The target was a TetR-like C-terminal domain-containing protein from Bacillales.

Target sequence: MEEVLEDLIRSYREPYLQKDILGISDLSSSSIKIFEHVFLYAKFYKITIHSNVLPGFQNKICQVLKNLVLQDLTTKSGLLKKINPEIFSSYIAYAIFGLIVEWVNGNFSYTPAYMSEQLIGILSYTTFIT

Starting antibody Fv, numbered sequentially along each chain: VH: QVQLQESGPGLVKPSETLSLTCTVSGFSGTFYLDHWVRQAPGKGLEWLGVILKYVPNKYNTPFTSRLTISVDTSKNQFSLKLSSVTAADTAVYYCARLEVSANFHWGQGTLVTVSS VL: EIVLTQSPDFQSVTPKEKVTITCRASQSVDYGLHWYQQKPDQSPKLLIKHAYELLSGIPSRFSGSGSGTDFTLTINSLEAEDAATYYCQQHEATKLTFGQGTKLEIK

Here is the predicted structure of the unmutated complex.
Amino acid sequence: MEEVLEDLIRSYREPYLQKDILGISDLSSSSIKIFEHVFLYAKFYKITIHSNVLPGFQNKICQVLKNLVLQDLTTKSGLLKKINPEIFSSYIAYAIFGLIVEWVNGNFSYTPAYMSEQLIGILSYTTFIT
Amino acid sequence: QVQLQESGPGLVKPSETLSLTCTVSGFSGTFYLDHWVRQAPGKGLEWLGVILKYVPNKYNTPFTSRLTISVDTSKNQFSLKLSSVTAADTAVYYCARLEVSANFHWGQGTLVTVSS
Amino acid sequence: EIVLTQSPDFQSVTPKEKVTITCRASQSVDYGLHWYQQKPDQSPKLLIKHAYELLSGIPSRFSGSGSGTDFTLTINSLEAEDAATYYCQQHEATKLTFGQGTKLEIK
């Protein structure tokens, strides 16, 4: 479990290692790495999501994702003028996790790139409506 | 009530290592970023570095070879070590905690003098 | 790297007058520009966050405006206790950046 969590964190931040500013376009690069990570550990994710053999694992994944987004938002002060950053980061974390669950339940029927494209498309659509 | 308190020696000899600790109390937030900032006498504020979660800490470019910032979460403390100091490192050193809301809590500051 | 440039560096002002201090960022920071007051031998005190948001307990004579690259701190009726050095600050990409400071003195 600890190895999988460490690789998740590495995968998320790898596209940002050389950047000073993070934004929605940078989420595209990080989301691809997240889905690639999940695919690399497909057997682990399949077992833990379906059988709940590691109690609290889902909460740990979501908390890691939430904290990564929170850190990015803390460095981009003022981007979310009227939106609570903790609520926004929780929303993104659970959105990514929900897509991971659906992808696992579908036996990884799409590529990591396609999953990332769908996430970004959904987020862009939400921004357009508001 | 959030309080940050710097502690450590006020006098450091040239070429030695400056070492400070910040102790935090009264903080109830769930996410924060801890910083070190200094101010030379009569000068402006100079950022030194920040402790980041899950990624390497980030330091201001002039200090990347001499500065180490570390954390002890069990003691609610974070620390600064600046090696190979010179008289140019004489300053008031502040620890500070940044919240997601952009609230920023500062310590009272501690003067560190580099002299023989 | 984002550079914050304040103007003026120094201003001697009469009580009850309006004071304006500006801060220019080398790149857009949207609303992520914050203002601090520092009195002699004291730590910096946050006055305004996110360009406009007055912190609790800060007198209403202080106000902030601007977005993107150009920001202004205004003191509408200067009081003697407002003699201090004022800094703008931003923290994009985890880096803290401060303006060089604006010192206000009372005539």

Every structure here was predicted, and every binding outcome was inferred from those structures rather than measured.

The first variant, heavy-chain F31W/L33R, was predicted to bind more weakly than the starting design. In CDR-H1, Phe31 had rested against the target's helical residues Asn67, Leu70 and Gln71, and Leu33 against its Thr74. The variant could not be placed reliably. Extra bulk or a new charge may have suited this uncharged patch poorly, but the two effects could not be separated.

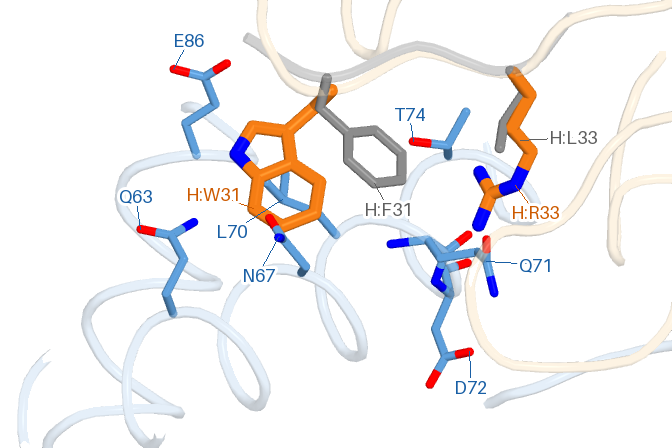
Heavy-chain F31W/L33R laid onto the earlier pose, with old side chains in gray, new ones in orange and target residues, including Asn67, Leu70, Gln71 and Thr74, in blue. In every panel, a dashed line is a polar contact in that particular model; the text goes by what most predictions agree on, which may be fewer bonds.

Heavy-chain F31L/E99T was also predicted to bind more weakly. Leucine removed the aromatic ring that had met the target helix, while Glu99 in CDR-H3 had only grazed target Thr74. That made the ring the likelier loss, though no dependable pose emerged to confirm it.

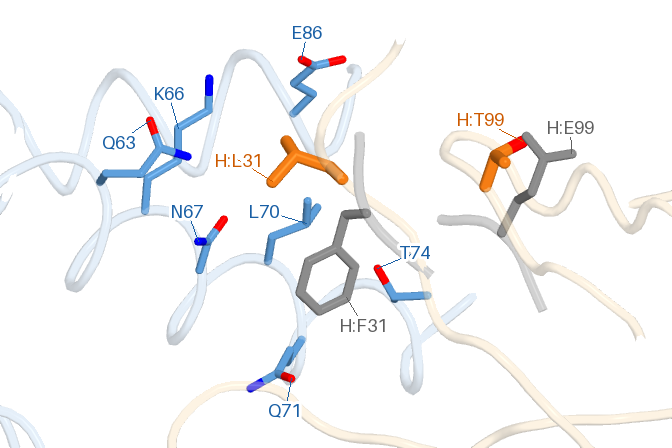
Heavy-chain F31L/E99T beside target Asn67, Leu70, Gln71 and Thr74.

With heavy-chain V55E and light-chain A93N, the antibody was predicted to bind more tightly, and this became the working design. In CDR-H2, Glu55 kept valine's contact with target Arg13 and added a salt bridge to it, plus a hydrogen bond to target Gln71. In CDR-L3, Asn93 preserved alanine's contact with target Asp20 and its backbone bond with Thr75, while also reaching Ile21 and hydrogen bonding to the Asp20 backbone. Either edit may have helped by supplying a polar partner. The gain came despite losses elsewhere, including the salt bridges from heavy-chain Lys58 to target Asp20 and from light-chain Glu92 to target Lys76.

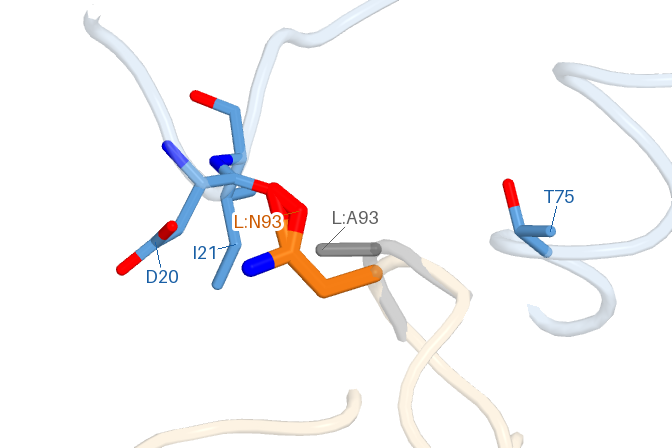
Light-chain A93N with target Asp20, Ile21 and Thr75.

Next came heavy-chain F31Y/L52Y, predicted to bind more weakly than the working design. Tyr31 hydrogen bonded to target Gln71 but gave up the contact with Asn67. Tyr52 in CDR-H2 kept leucine's contact with target Gln71 and extended to Thr75, against which light-chain Thr94 no longer packed. The larger side chains may have made their new contacts at the expense of existing fit.

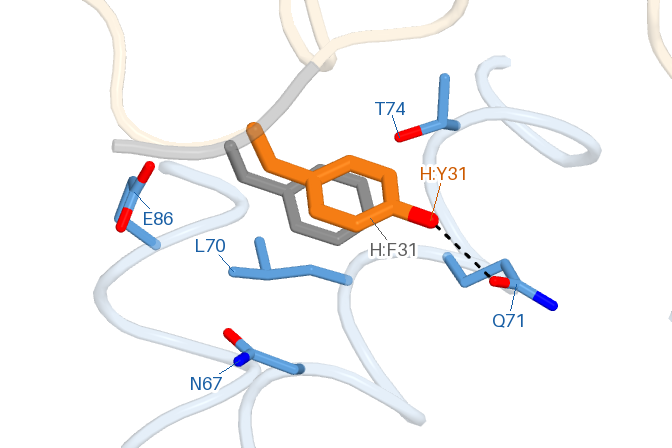
Heavy-chain F31Y against target Asn67, Leu70 and Gln71.

A single edit, heavy-chain F31T, gave a variant predicted to bind far more weakly. Its position on the target was uncertain, but the loss could be assigned to this one residue. Short, polar threonine probably could not cover target Asn67, Leu70 and Gln71 as the phenyl ring had.

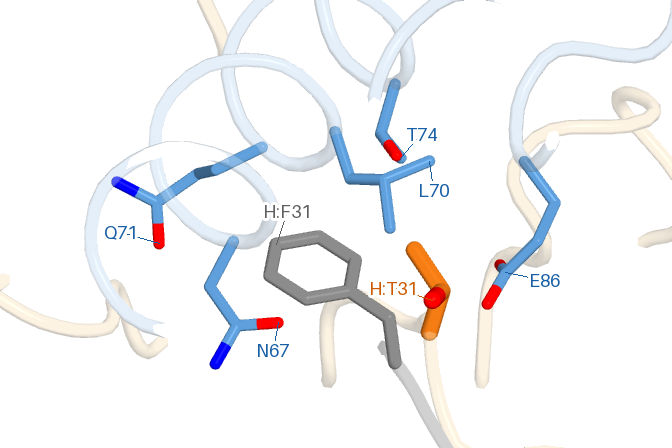
Heavy-chain F31T near target Asn67, Leu70, Gln71 and Thr74.

Light-chain D30T/T94S was predicted to bind much more weakly as well. Asp30 in CDR-L1 had only brushed target Gly78, whereas Thr94 in CDR-L3 had sat against target Thr75. Serine lacks threonine's methyl group, which may have mattered, but no reliable complex was obtained and the old contacts did not explain so large a drop.

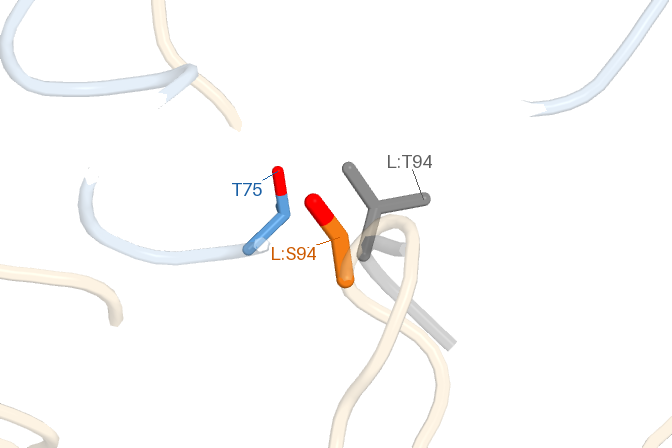
Light-chain T94S next to target Thr75.

For light-chain Y52D/H91Y, predicted binding was about unchanged. Tyr52 in CDR-L2 had lacked a steady partner, and Asp52 formed a salt bridge with target Lys81. In CDR-L3, Tyr91 settled against target Thr74 and Ser77, which histidine had only skimmed. These added contacts brought no clear net benefit, and neither edit was kept.

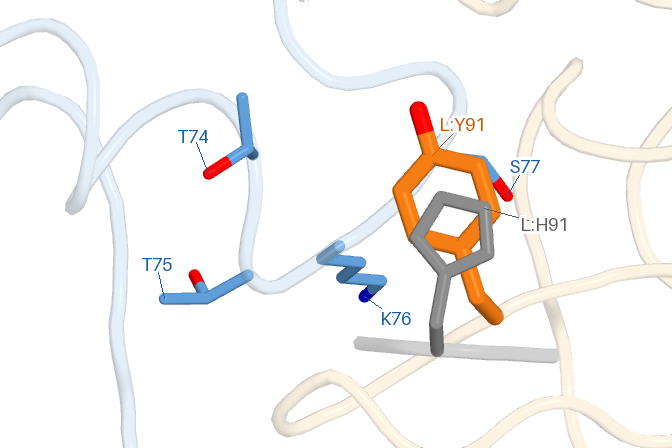
Light-chain H91Y alongside target Thr74, Thr75, Lys76 and Ser77.

The variant combining heavy-chain F31R with light-chain D30Q was predicted to bind far more weakly. Arginine put a flexible, charged side chain where a nonpolar ring had covered target Leu70 and its neighbours, and no convincing pose resulted. This agreed with the earlier replacements of Phe31, although removing Asp30 from near target Gly78 could also have contributed.

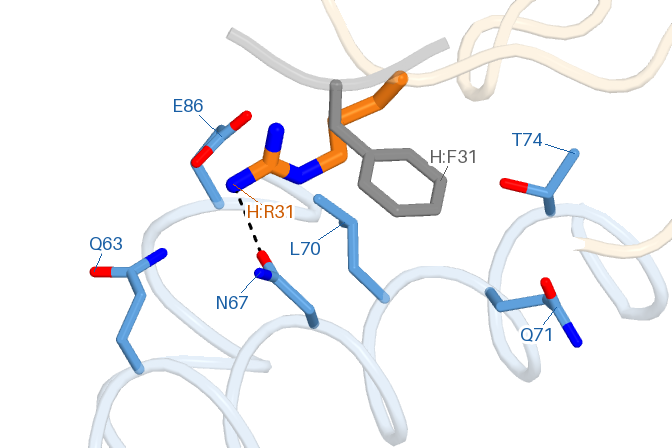
Heavy-chain F31R among target Gln63, Asn67, Leu70 and Gln71.

Heavy-chain L98I/V100T was likewise predicted to bind much more weakly. In CDR-H3, Leu98 had contacted target Thr74, and Val100 had nestled among target Leu70, Leu73, Thr74 and Pro85. Threonine resembles valine in shape but would bring a hydroxyl into that largely nonpolar patch, while isoleucine moves the branch point at position 98. Without a trustworthy pose, either remained a possible cause.

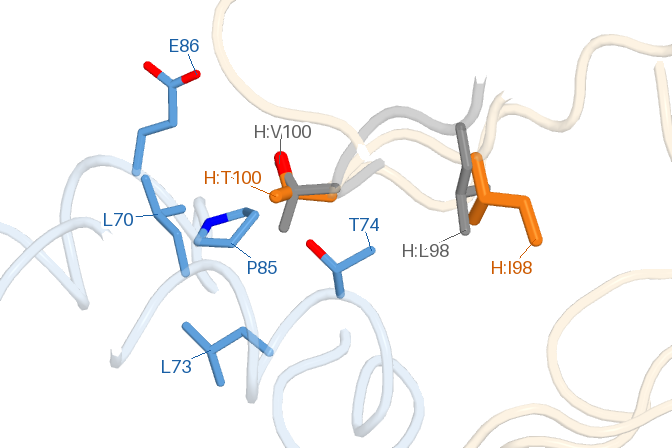
Heavy-chain L98I/V100T with target Leu70, Leu73, Thr74 and Pro85.

With heavy-chain V100P alone, the antibody was predicted to bind more tightly, and the edit entered the working design. Proline retained valine's packing with target Leu70 and Pro85, though not with Leu73 or Thr74. Elsewhere, heavy-chain Tyr54 gained a backbone hydrogen bond to target Arg13, while heavy-chain Glu55 lost its salt bridge and lay near the like-charged target Asp72. The contacts did not clearly account for the improvement. Proline may have stiffened CDR-H3 in a useful shape while keeping the position nonpolar.

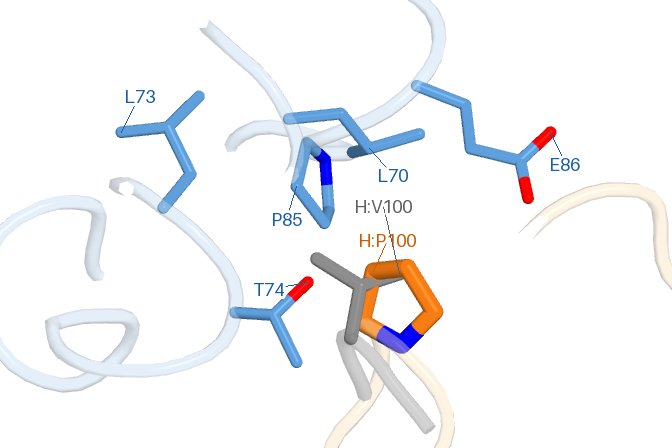
Heavy-chain V100P facing target Leu70, Leu73, Thr74, Pro85 and Glu86.

Pairing heavy-chain L33D with light-chain E92L produced a variant predicted to bind far more weakly. Leu33 had lain against target Gln71 and Thr74, but Asp33 scarcely reached Thr74, and heavy-chain Leu52 and Lys53 lost their hold on Gln71. Glu92 had contacted target Lys76 and hydrogen bonded to the Gly78 backbone, whereas Leu92 merely brushed Thr75. Placing a carboxylate where leucine had packed was plausibly costly, though that edit was not tested alone.

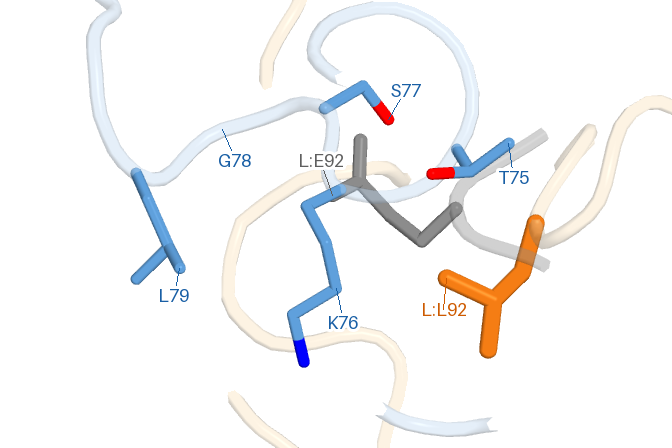
Light-chain E92L beside the target stretch from Thr75 to Leu79.

Heavy-chain P100I with light-chain H50N was predicted to bind much more weakly too. The pair removed both the proline ring beside target Leu70 and Pro85 and the CDR-L2 histidine that had touched and hydrogen bonded to target Ser77. The modelled arrangement was too uncertain to show whether loop shape, added bulk or the Ser77 contact mattered most.

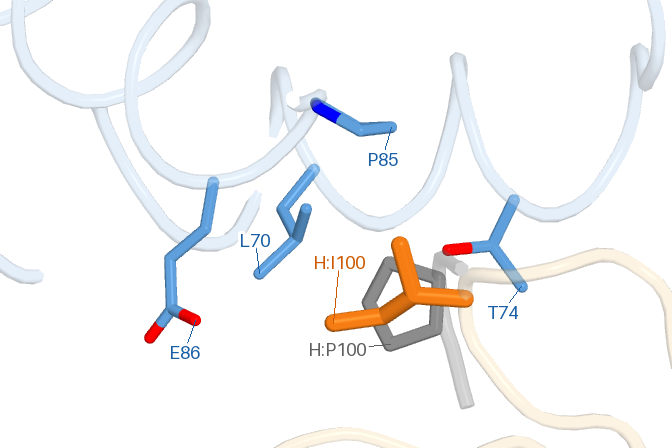
Heavy-chain P100I near target Leu70, Thr74, Pro85 and Glu86.

Heavy-chain E55M together with light-chain E92L left predicted binding roughly level, and neither edit was carried forward. Met55 stayed against target Arg13, giving up the hydrogen bond to Gln71 but also removing a negative charge near Asp72. Leu92 maintained contact with target Lys76 without the bond to Gly78. Gains and losses may have cancelled. Since E92L was tolerated here, heavy-chain L33D looked the likelier cause of the earlier drop.

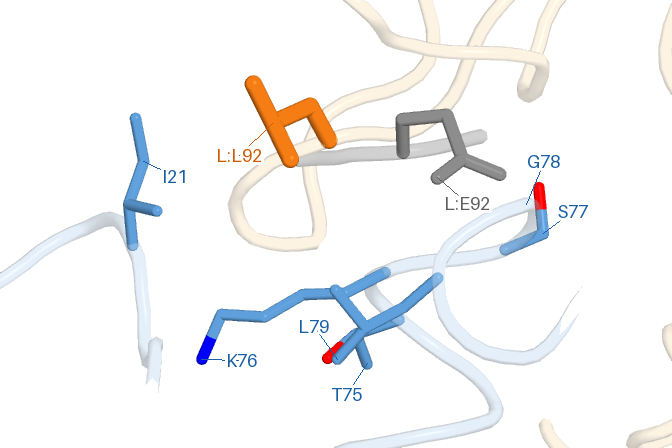
Light-chain E92L with target Ile21, Lys76, Gly78 and Leu79.

The variant carrying heavy-chain L98V and light-chain E92R was predicted to bind more tightly and became the working design. The shorter Val98 kept only a marginal contact with target Thr74, but heavy-chain Phe31 now packed against that residue and light-chain His91 bonded to its backbone. Arg92 exchanged glutamate's contacts with target Lys76 and Gly78 for packing against Leu79, perhaps through its long aliphatic stem. Heavy-chain Glu55 also regained its salt bridge with target Arg13. The benefit may have come from this wider resettling, and neither edit could be credited alone.

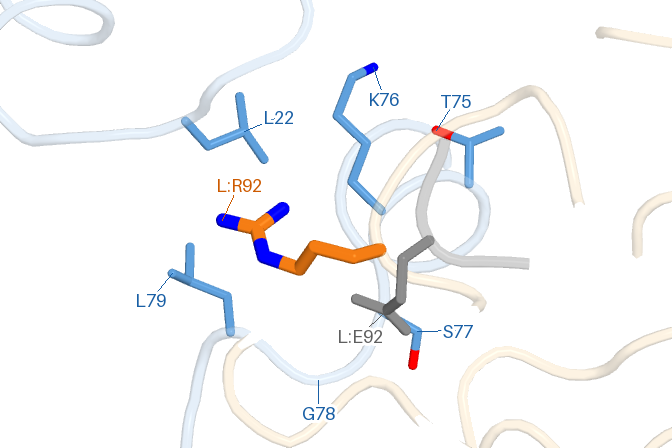
Light-chain E92R among target Leu22, Lys76, Gly78 and Leu79.

This last variant was the best overall, carrying heavy-chain V55E/L98V/V100P and light-chain E92R/A93N. It was predicted to bind far more tightly than the start, with moderate confidence in the modelled interface.

Final sequence: VH: QVQLQESGPGLVKPSETLSLTCTVSGFSGTFYLDHWVRQAPGKGLEWLGVILKYEPNKYNTPFTSRLTISVDTSKNQFSLKLSSVTAADTAVYYCARVEPSANFHWGQGTLVTVSS VL: EIVLTQSPDFQSVTPKEKVTITCRASQSVDYGLHWYQQKPDQSPKLLIKHAYELLSGIPSRFSGSGSGTDFTLTINSLEAEDAATYYCQQHRNTKLTFGQGTKLEIK

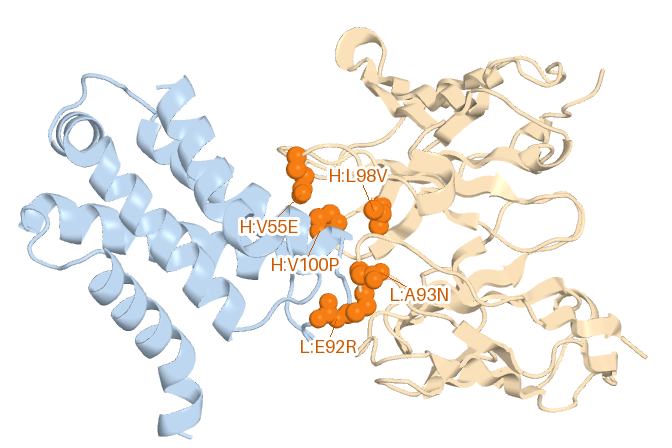
The whole final complex, with the target in pale blue, the antibody in pale orange and side chains that differ from the start as orange spheres.

Overall, the predictions favored nonpolar and aromatic heavy-chain side chains along the target's helical surface from Asn67 to Thr75, supplied by Phe31, Leu33, Leu52 and Tyr54. The case for Phe31 was strongest, since every variant that replaced it fared worse, although only threonine was tested alone. Proline was preferred to valine at heavy-chain position 100, beside target Leu70 and Pro85. Glutamate at heavy-chain position 55 complemented target Arg13, but the methionine variant suggested that its charge was not essential.

The light chain held the target stretch from Thr74 to Lys81, with hydrogen bonds from Tyr31, His50, His91 and Thr94, many involving backbone atoms, and packing from Tyr52 and Arg92. Light-chain Arg92 and Asn93 and heavy-chain Val98 were favored only as members of pairs, and Asn93 was no longer among the final contacts. The predictions argued against replacing heavy-chain Phe31 and, less directly, against a charge at heavy-chain position 33, a polar or bulkier residue at heavy-chain position 100, and changes to light-chain Asp30, His50 or Thr94.